A nanobody against a CAP domain, swap by swap

The surface this nanobody covered on its target, a CAP domain-containing protein, ran from a helix bearing acidic side chains, through a loop with exposed valine and tryptophan, to a strand with backbone available for hydrogen bonding. A histidine and a phenylalanine lay nearby. Every structure and outcome described here was computed, and none was confirmed by experiment.

The target sequence: MWSCKLEAAAESHSQDMAANDYFSHTGPNGAGIEQRVDNQDYVWQAVGENIAAGHTSVSAMVGGWLESPGHCRHIMNDTFTEMGMAKAEDSESRYSTYWTQTLGNPR

The starting nanobody: EVQLVESGGGLVQAGGSLRLSCAASGRVSSLTSMGWFRQAPGKERTFVARIILSDGSTYYADSVKGRFTISRDNAKNTVYLQMNSLKPEDTAIYYCAAARRVTTGRYKNYWGQGTQVTVSS

Residues are numbered sequentially along each chain, without an antibody numbering scheme. The binder's third variable loop, CDR3, lay along the strand, with G105, Y107 and N109 bonded backbone to backbone with target E49, V47 and Q45. From CDR2, R50 and Y59 faced the helix, while framework residues, including F37, F47 and W111, covered the stretch from target D38 to W44. Each candidate was made from the best design so far, called the reference, and compared with it.

The first candidate, carrying T32S, R50Y and N109D, was predicted to bind far less avidly than the reference. Binder R50 had formed a salt bridge with target D38, N109 had hydrogen bonded to target W44 and Q45, and T32 had only grazed target E34. The candidate could not be placed reliably. Losing a positive charge beside an acidic helix was a plausible cost, but the swaps could not be judged separately.

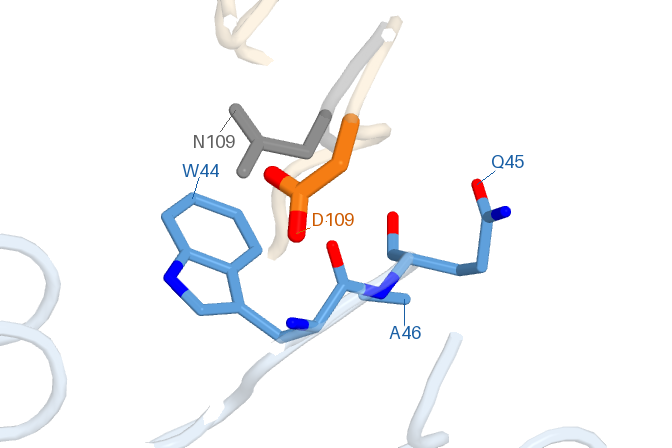
N109D laid onto the earlier pose, with the old side chain in gray, the new one in orange and target W44, Q45 and A46 in blue. In every panel, a dashed line is a polar contact in that particular model; some don't hold up in repeat predictions, and the text doesn't count them.

For Y107L, the computed call was better binding, and this candidate became the reference. Leucine kept the tyrosine's contacts with target I33, E34 and W44 and its backbone bond to V47, and also packed against V47. Elsewhere, binder R50 and I52 gained contact with target E34, and binder Y59 traded contact with target A31 for a hydrogen bond to the Q35 backbone. The smaller hydrophobic side chain may have let CDR2 settle against the helix.

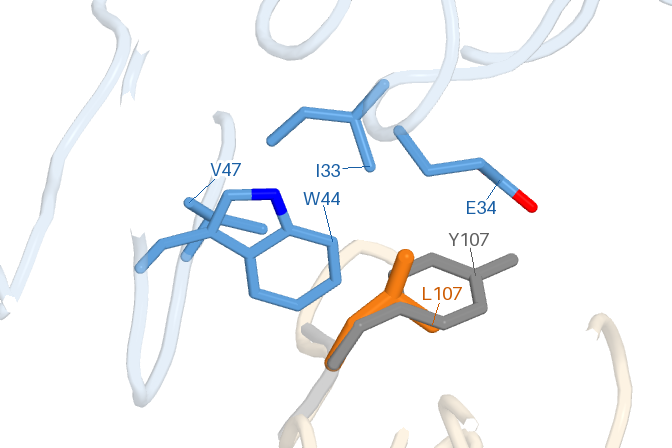
Y107L among target I33, E34, W44 and V47.

Together, R106S, L107S and N109Y made a far looser binder in the prediction. In the reference, R106 had rested on target F80, L107 had filled the space between helix and strand, and N109 had held target W44 and Q45. No dependable pose emerged. Serine offers little nonpolar surface and tyrosine needs more room than asparagine, so any of the swaps could have contributed.

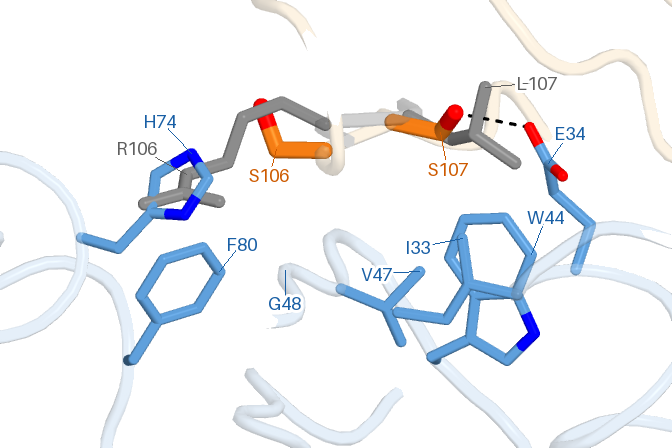
L107S and R106S with target residues including I33, W44, V47 and F80.

I52L appeared inconsequential for predicted binding, and the reference kept its isoleucine. Both versions of this CDR2 residue leaned on target E34, suggesting that the contact did not depend on where the side chain branched.

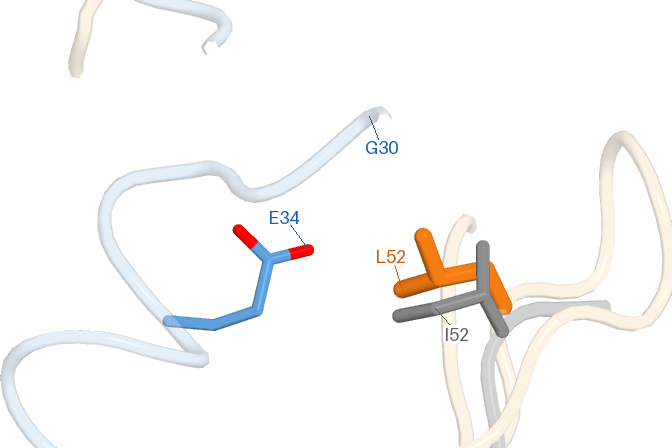
I52L beside target G30 and E34.

Judged against the reference, the candidate with R50K, K108Q and N109V had a far looser predicted hold. Binder R50 had engaged target E34 and D38, and N109 had bonded to target W44 and Q45, while K108 had merely brushed the strand. Valine's side chain cannot replace asparagine's hydrogen bond to the W44 backbone, but without a trustworthy pose, the contribution of each swap remained unclear.

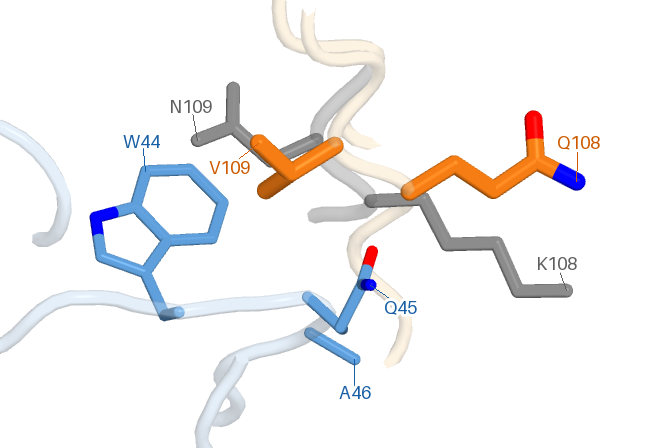
N109V and K108Q laid onto the earlier pose, beside target W44, Q45 and A46.

The G105P mutant was expected to bind less avidly than the reference. Proline touched target H25 and E49, but the glycine's backbone hydrogen bond to E49 disappeared. Proline has no amide hydrogen and restricts backbone shape, either of which could have disturbed the pairing of CDR3 with the strand.

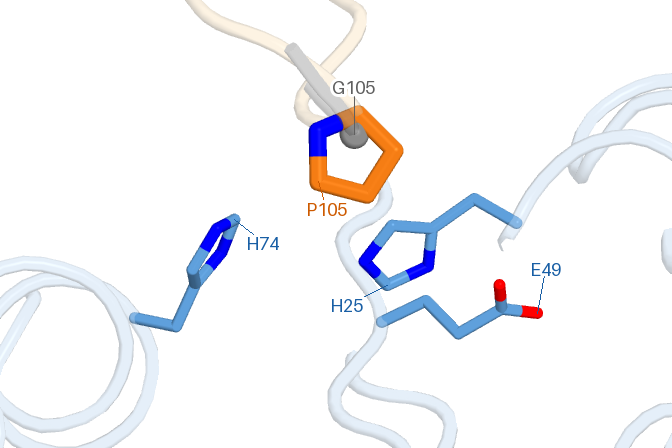
G105P near target H25, E49 and H74.

For R50K alone, the predicted verdict was far worse binding. Lysine still formed a salt bridge with target D38, and it bonded to the backbone of E34, a residue arginine had packed against. However, binder I52 lost target E34, and binder Y59 lost hydrogen bonds to target Q35 and D38. Positive charge was apparently insufficient: arginine's broad, flat tip may have helped seat the rest of CDR2.

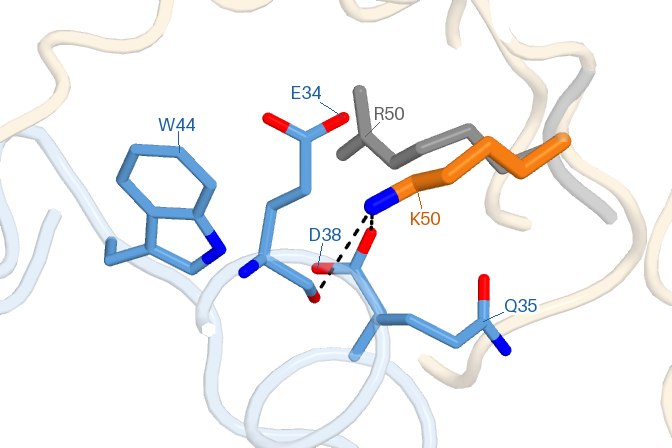
R50K with target E34, Q35, D38 and W44.

G105A left the modelled binding neither tighter nor looser, and was not kept. Unlike proline, alanine preserved the backbone bond to target E49 while touching H25. Binder R101 gained a salt bridge with target E34, and binder L107 lost contact with target I33. There seemed to be room for a methyl group as long as the backbone pairing survived.

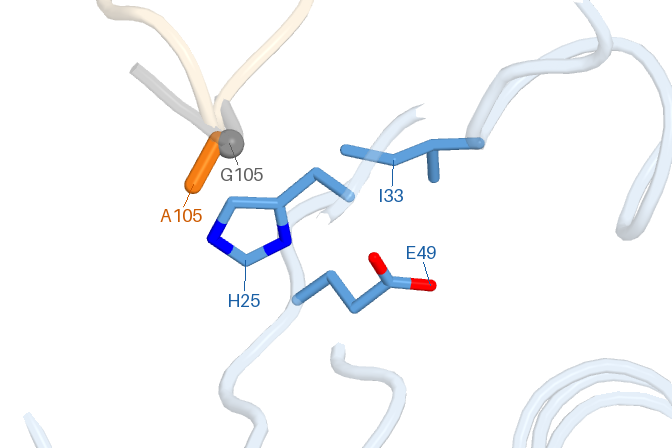
G105A near target H25, I33 and E49.

Y59N seemed to make little difference to predicted binding, so tyrosine stayed. It had packed against target Q35 and D38 and hydrogen bonded to D38 and the helix backbone. Asparagine kept the Q35 contact and found a hydrogen bond to target N39, which may have compensated for the missing ring.

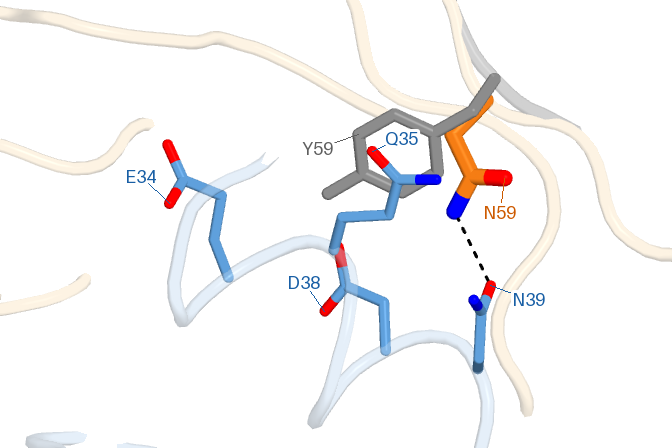
Y59N alongside target E34, Q35, D38 and N39.

Compared with the reference, the candidate combining A99V, R106I and K108I had a much weaker computed grip. Valine made fuller contact with target W44 than alanine had, and position 108 remained peripheral. Isoleucine at 106 only skimmed target F80, where arginine had packed. Binder F37 and I52 also lost their respective contacts with target V43 and E34, and binder Y59 its bond to the Q35 backbone. The disturbance thus spread beyond CDR3, though it could not be assigned to one swap.

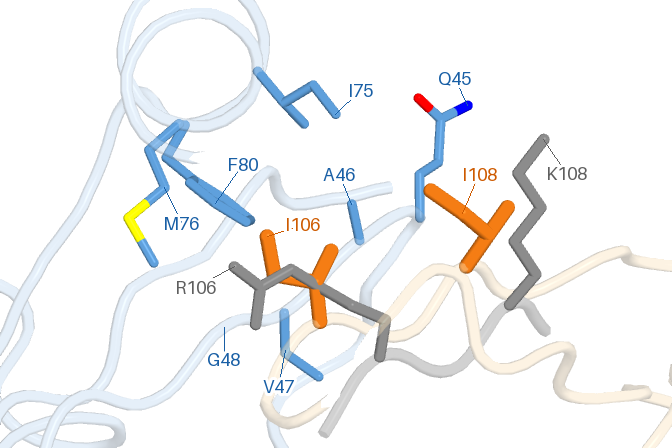
R106I and K108I with target Q45 through G48, I75, M76 and F80.

The R50G mutant was predicted to bind far less avidly than the reference. Glycine removed the side chain that had lain against target E34 and paired with D38, and no convincing placement was found. Together with the lysine result, this suggested that the acidic helix favored arginine in particular.

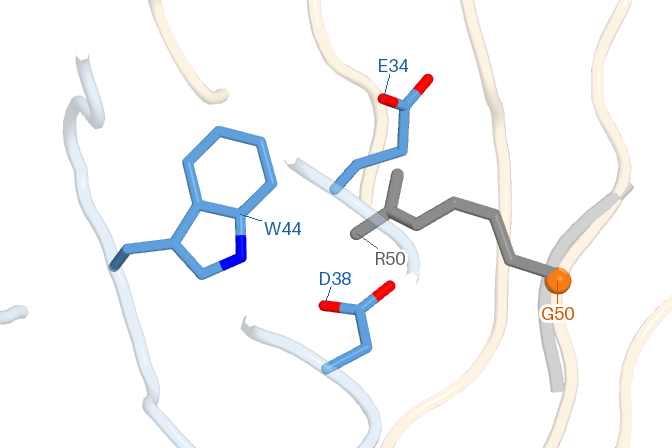
R50G laid onto the earlier pose, near target E34, D38 and W44.

On Y59R, the computed call was much weaker binding. Arginine might seem a natural partner for target E34 and D38, but the tyrosine's packing and hydrogen bonds gave way to an uncertain pose, leaving no new contacts to explain the result. Since neutral asparagine had been tolerated, a long, positive side chain near binder R50 may have been the problem.

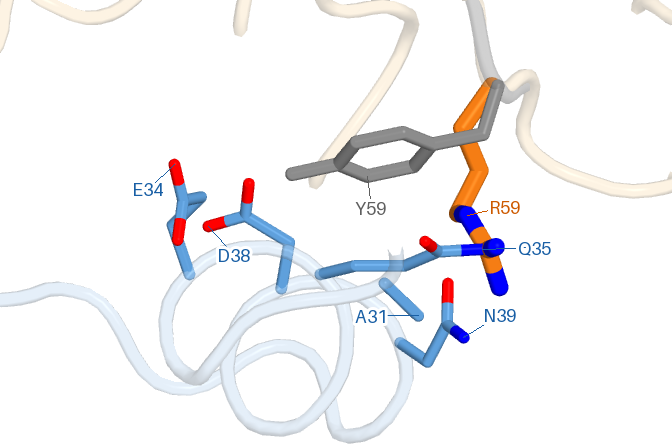
Y59R laid onto the earlier pose, with target A31, E34, Q35, D38 and N39.

L107F made the nanobody a looser predicted binder than the reference. Phenylalanine retained contact with target I33, E34 and W44 and the backbone bond to V47, but no longer packed against V47. The helix contacts that binder R50, I52 and Y59 had gained with leucine also vanished. This resemblance to the starting tyrosine suggested that an aromatic ring was too bulky for the closest fit.

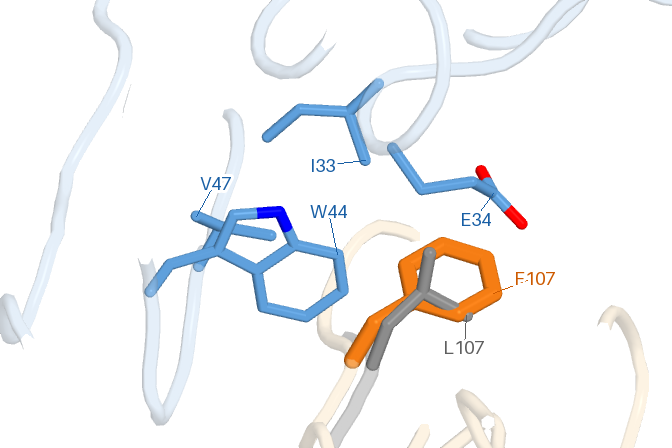
L107F among target I33, E34, W44 and V47.

R106H appeared beneficial to predicted binding, and joined Y107L in the reference. Arginine had packed against target F80 in the previous reference, whereas histidine met both F80 and H74. A compact aromatic ring plausibly suited these target rings better than a long, charged chain did.

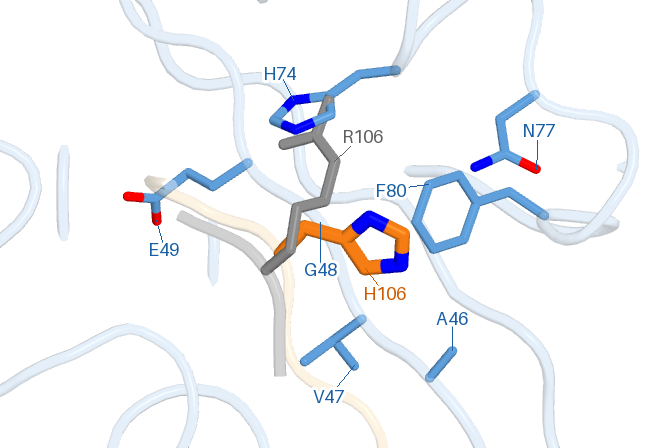
R106H with target H74, N77, F80 and A46 through E49.

Against this reference, the T104E candidate's modelled hold was neither firmer nor looser. Threonine had sat just within reach of target H25 and H74, and the longer glutamate packed against H25. The added contact brought no evident benefit, and the swap was left behind.

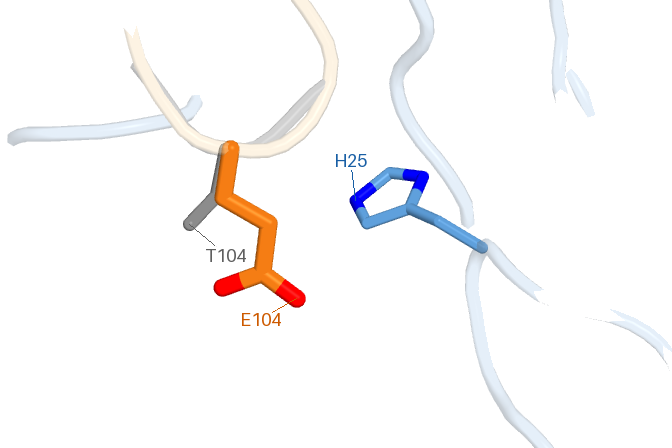
T104E beside target H25.

The T103D mutant was expected to bind about as well as the reference, which stayed unchanged. Where threonine had scarcely reached target H74, aspartate hydrogen bonded to it and formed a salt bridge with target R73. Polar groups give up interactions with water when they pair, which may have offset the gain.

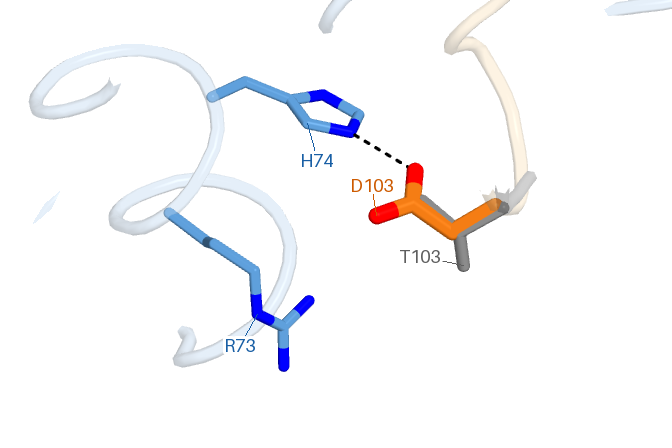
T103D beside target R73 and H74.

For T104E, K108E and N109Q together, the prediction was no real difference, and the candidate was set aside. Binder E104 again met target H25, and position 108 stayed at the fringe despite its reversed charge. Glutamine at 109 kept the hydrogen bonds to the backbone of target W44 and Q45, though it stopped packing against Q45. Preserving those bonds may explain why the combination was tolerated.

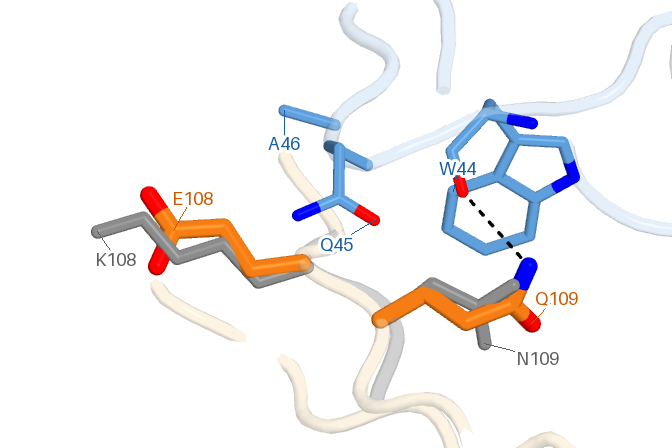
N109Q and K108E beside target W44, Q45 and A46.

Combining T103D, K108E and N109Q made a tighter predicted binder, and all three entered the reference. Binder D103 hydrogen bonded to target H74, this time without the R73 salt bridge. E108 remained marginal, and Q109 preserved the asparagine's bonds to target W44 and Q45. T103D had been neutral alone, as had the other two alongside T104E, so the gain belonged to the combination. The contacts did not reveal why.

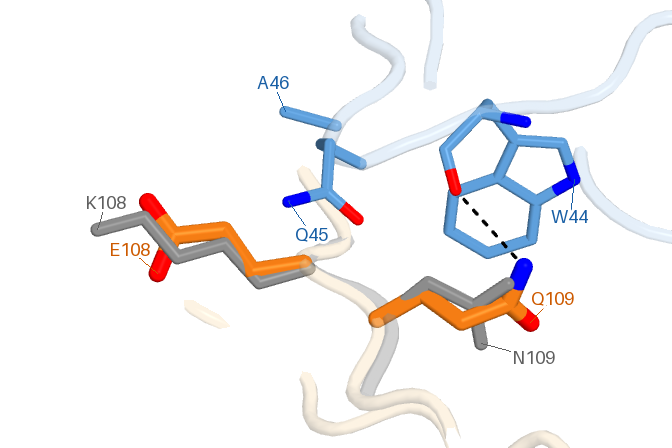
N109Q and K108E with target W44, Q45 and A46.

Judged against the updated reference, L107T had a looser predicted hold, so leucine stayed. Threonine kept the backbone bond to target V47 and contact with W44, but gave up packing against I33, E34 and V47. Binder E108 gained contact with target A46, while binder A99 lost target W44. Threonine was probably too short and polar to fill the space.

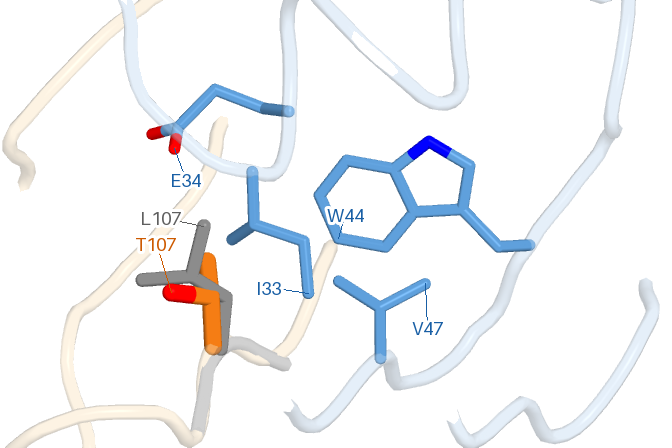
L107T among target I33, E34, W44 and V47.

The best design overall carried T103D, R106H, Y107L, K108E and N109Q, all in CDR3. It was predicted to bind far better than the starting nanobody, with a confidently modelled interface.

Its sequence: EVQLVESGGGLVQAGGSLRLSCAASGRVSSLTSMGWFRQAPGKERTFVARIILSDGSTYYADSVKGRFTISRDNAKNTVYLQMNSLKPEDTAIYYCAAARRVDTGHLEQYWGQGTQVTVSS

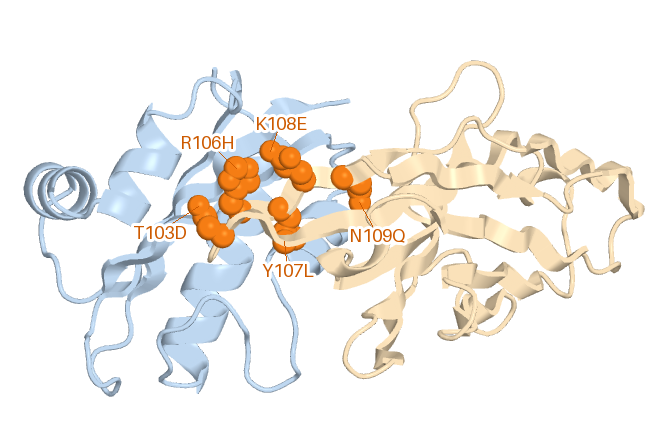
The final complex, with the target in pale blue, the binder in pale orange and side chains that differ from the start as orange spheres.

For this target, the predictions favored a CDR3 paired with the strand through binder positions 105, 107 and 109, with the framework covering the loop around target V43. Position 105 accepted glycine or alanine, and 109 suited an amide side chain able to bond to the target W44 backbone. Position 107 did best with leucine, a medium-sized aliphatic residue, and 106 with histidine against target H74 and F80. Acidic residues at 103 and 108 helped in combination with Q109. Facing the acidic helix, the predictions favored arginine at binder position 50 and a neutral hydrogen bonding residue, tyrosine or asparagine, at 59. They argued against replacing R50, even with lysine, and against arginine at 59, proline at 105, and aromatic or small polar residues at 107.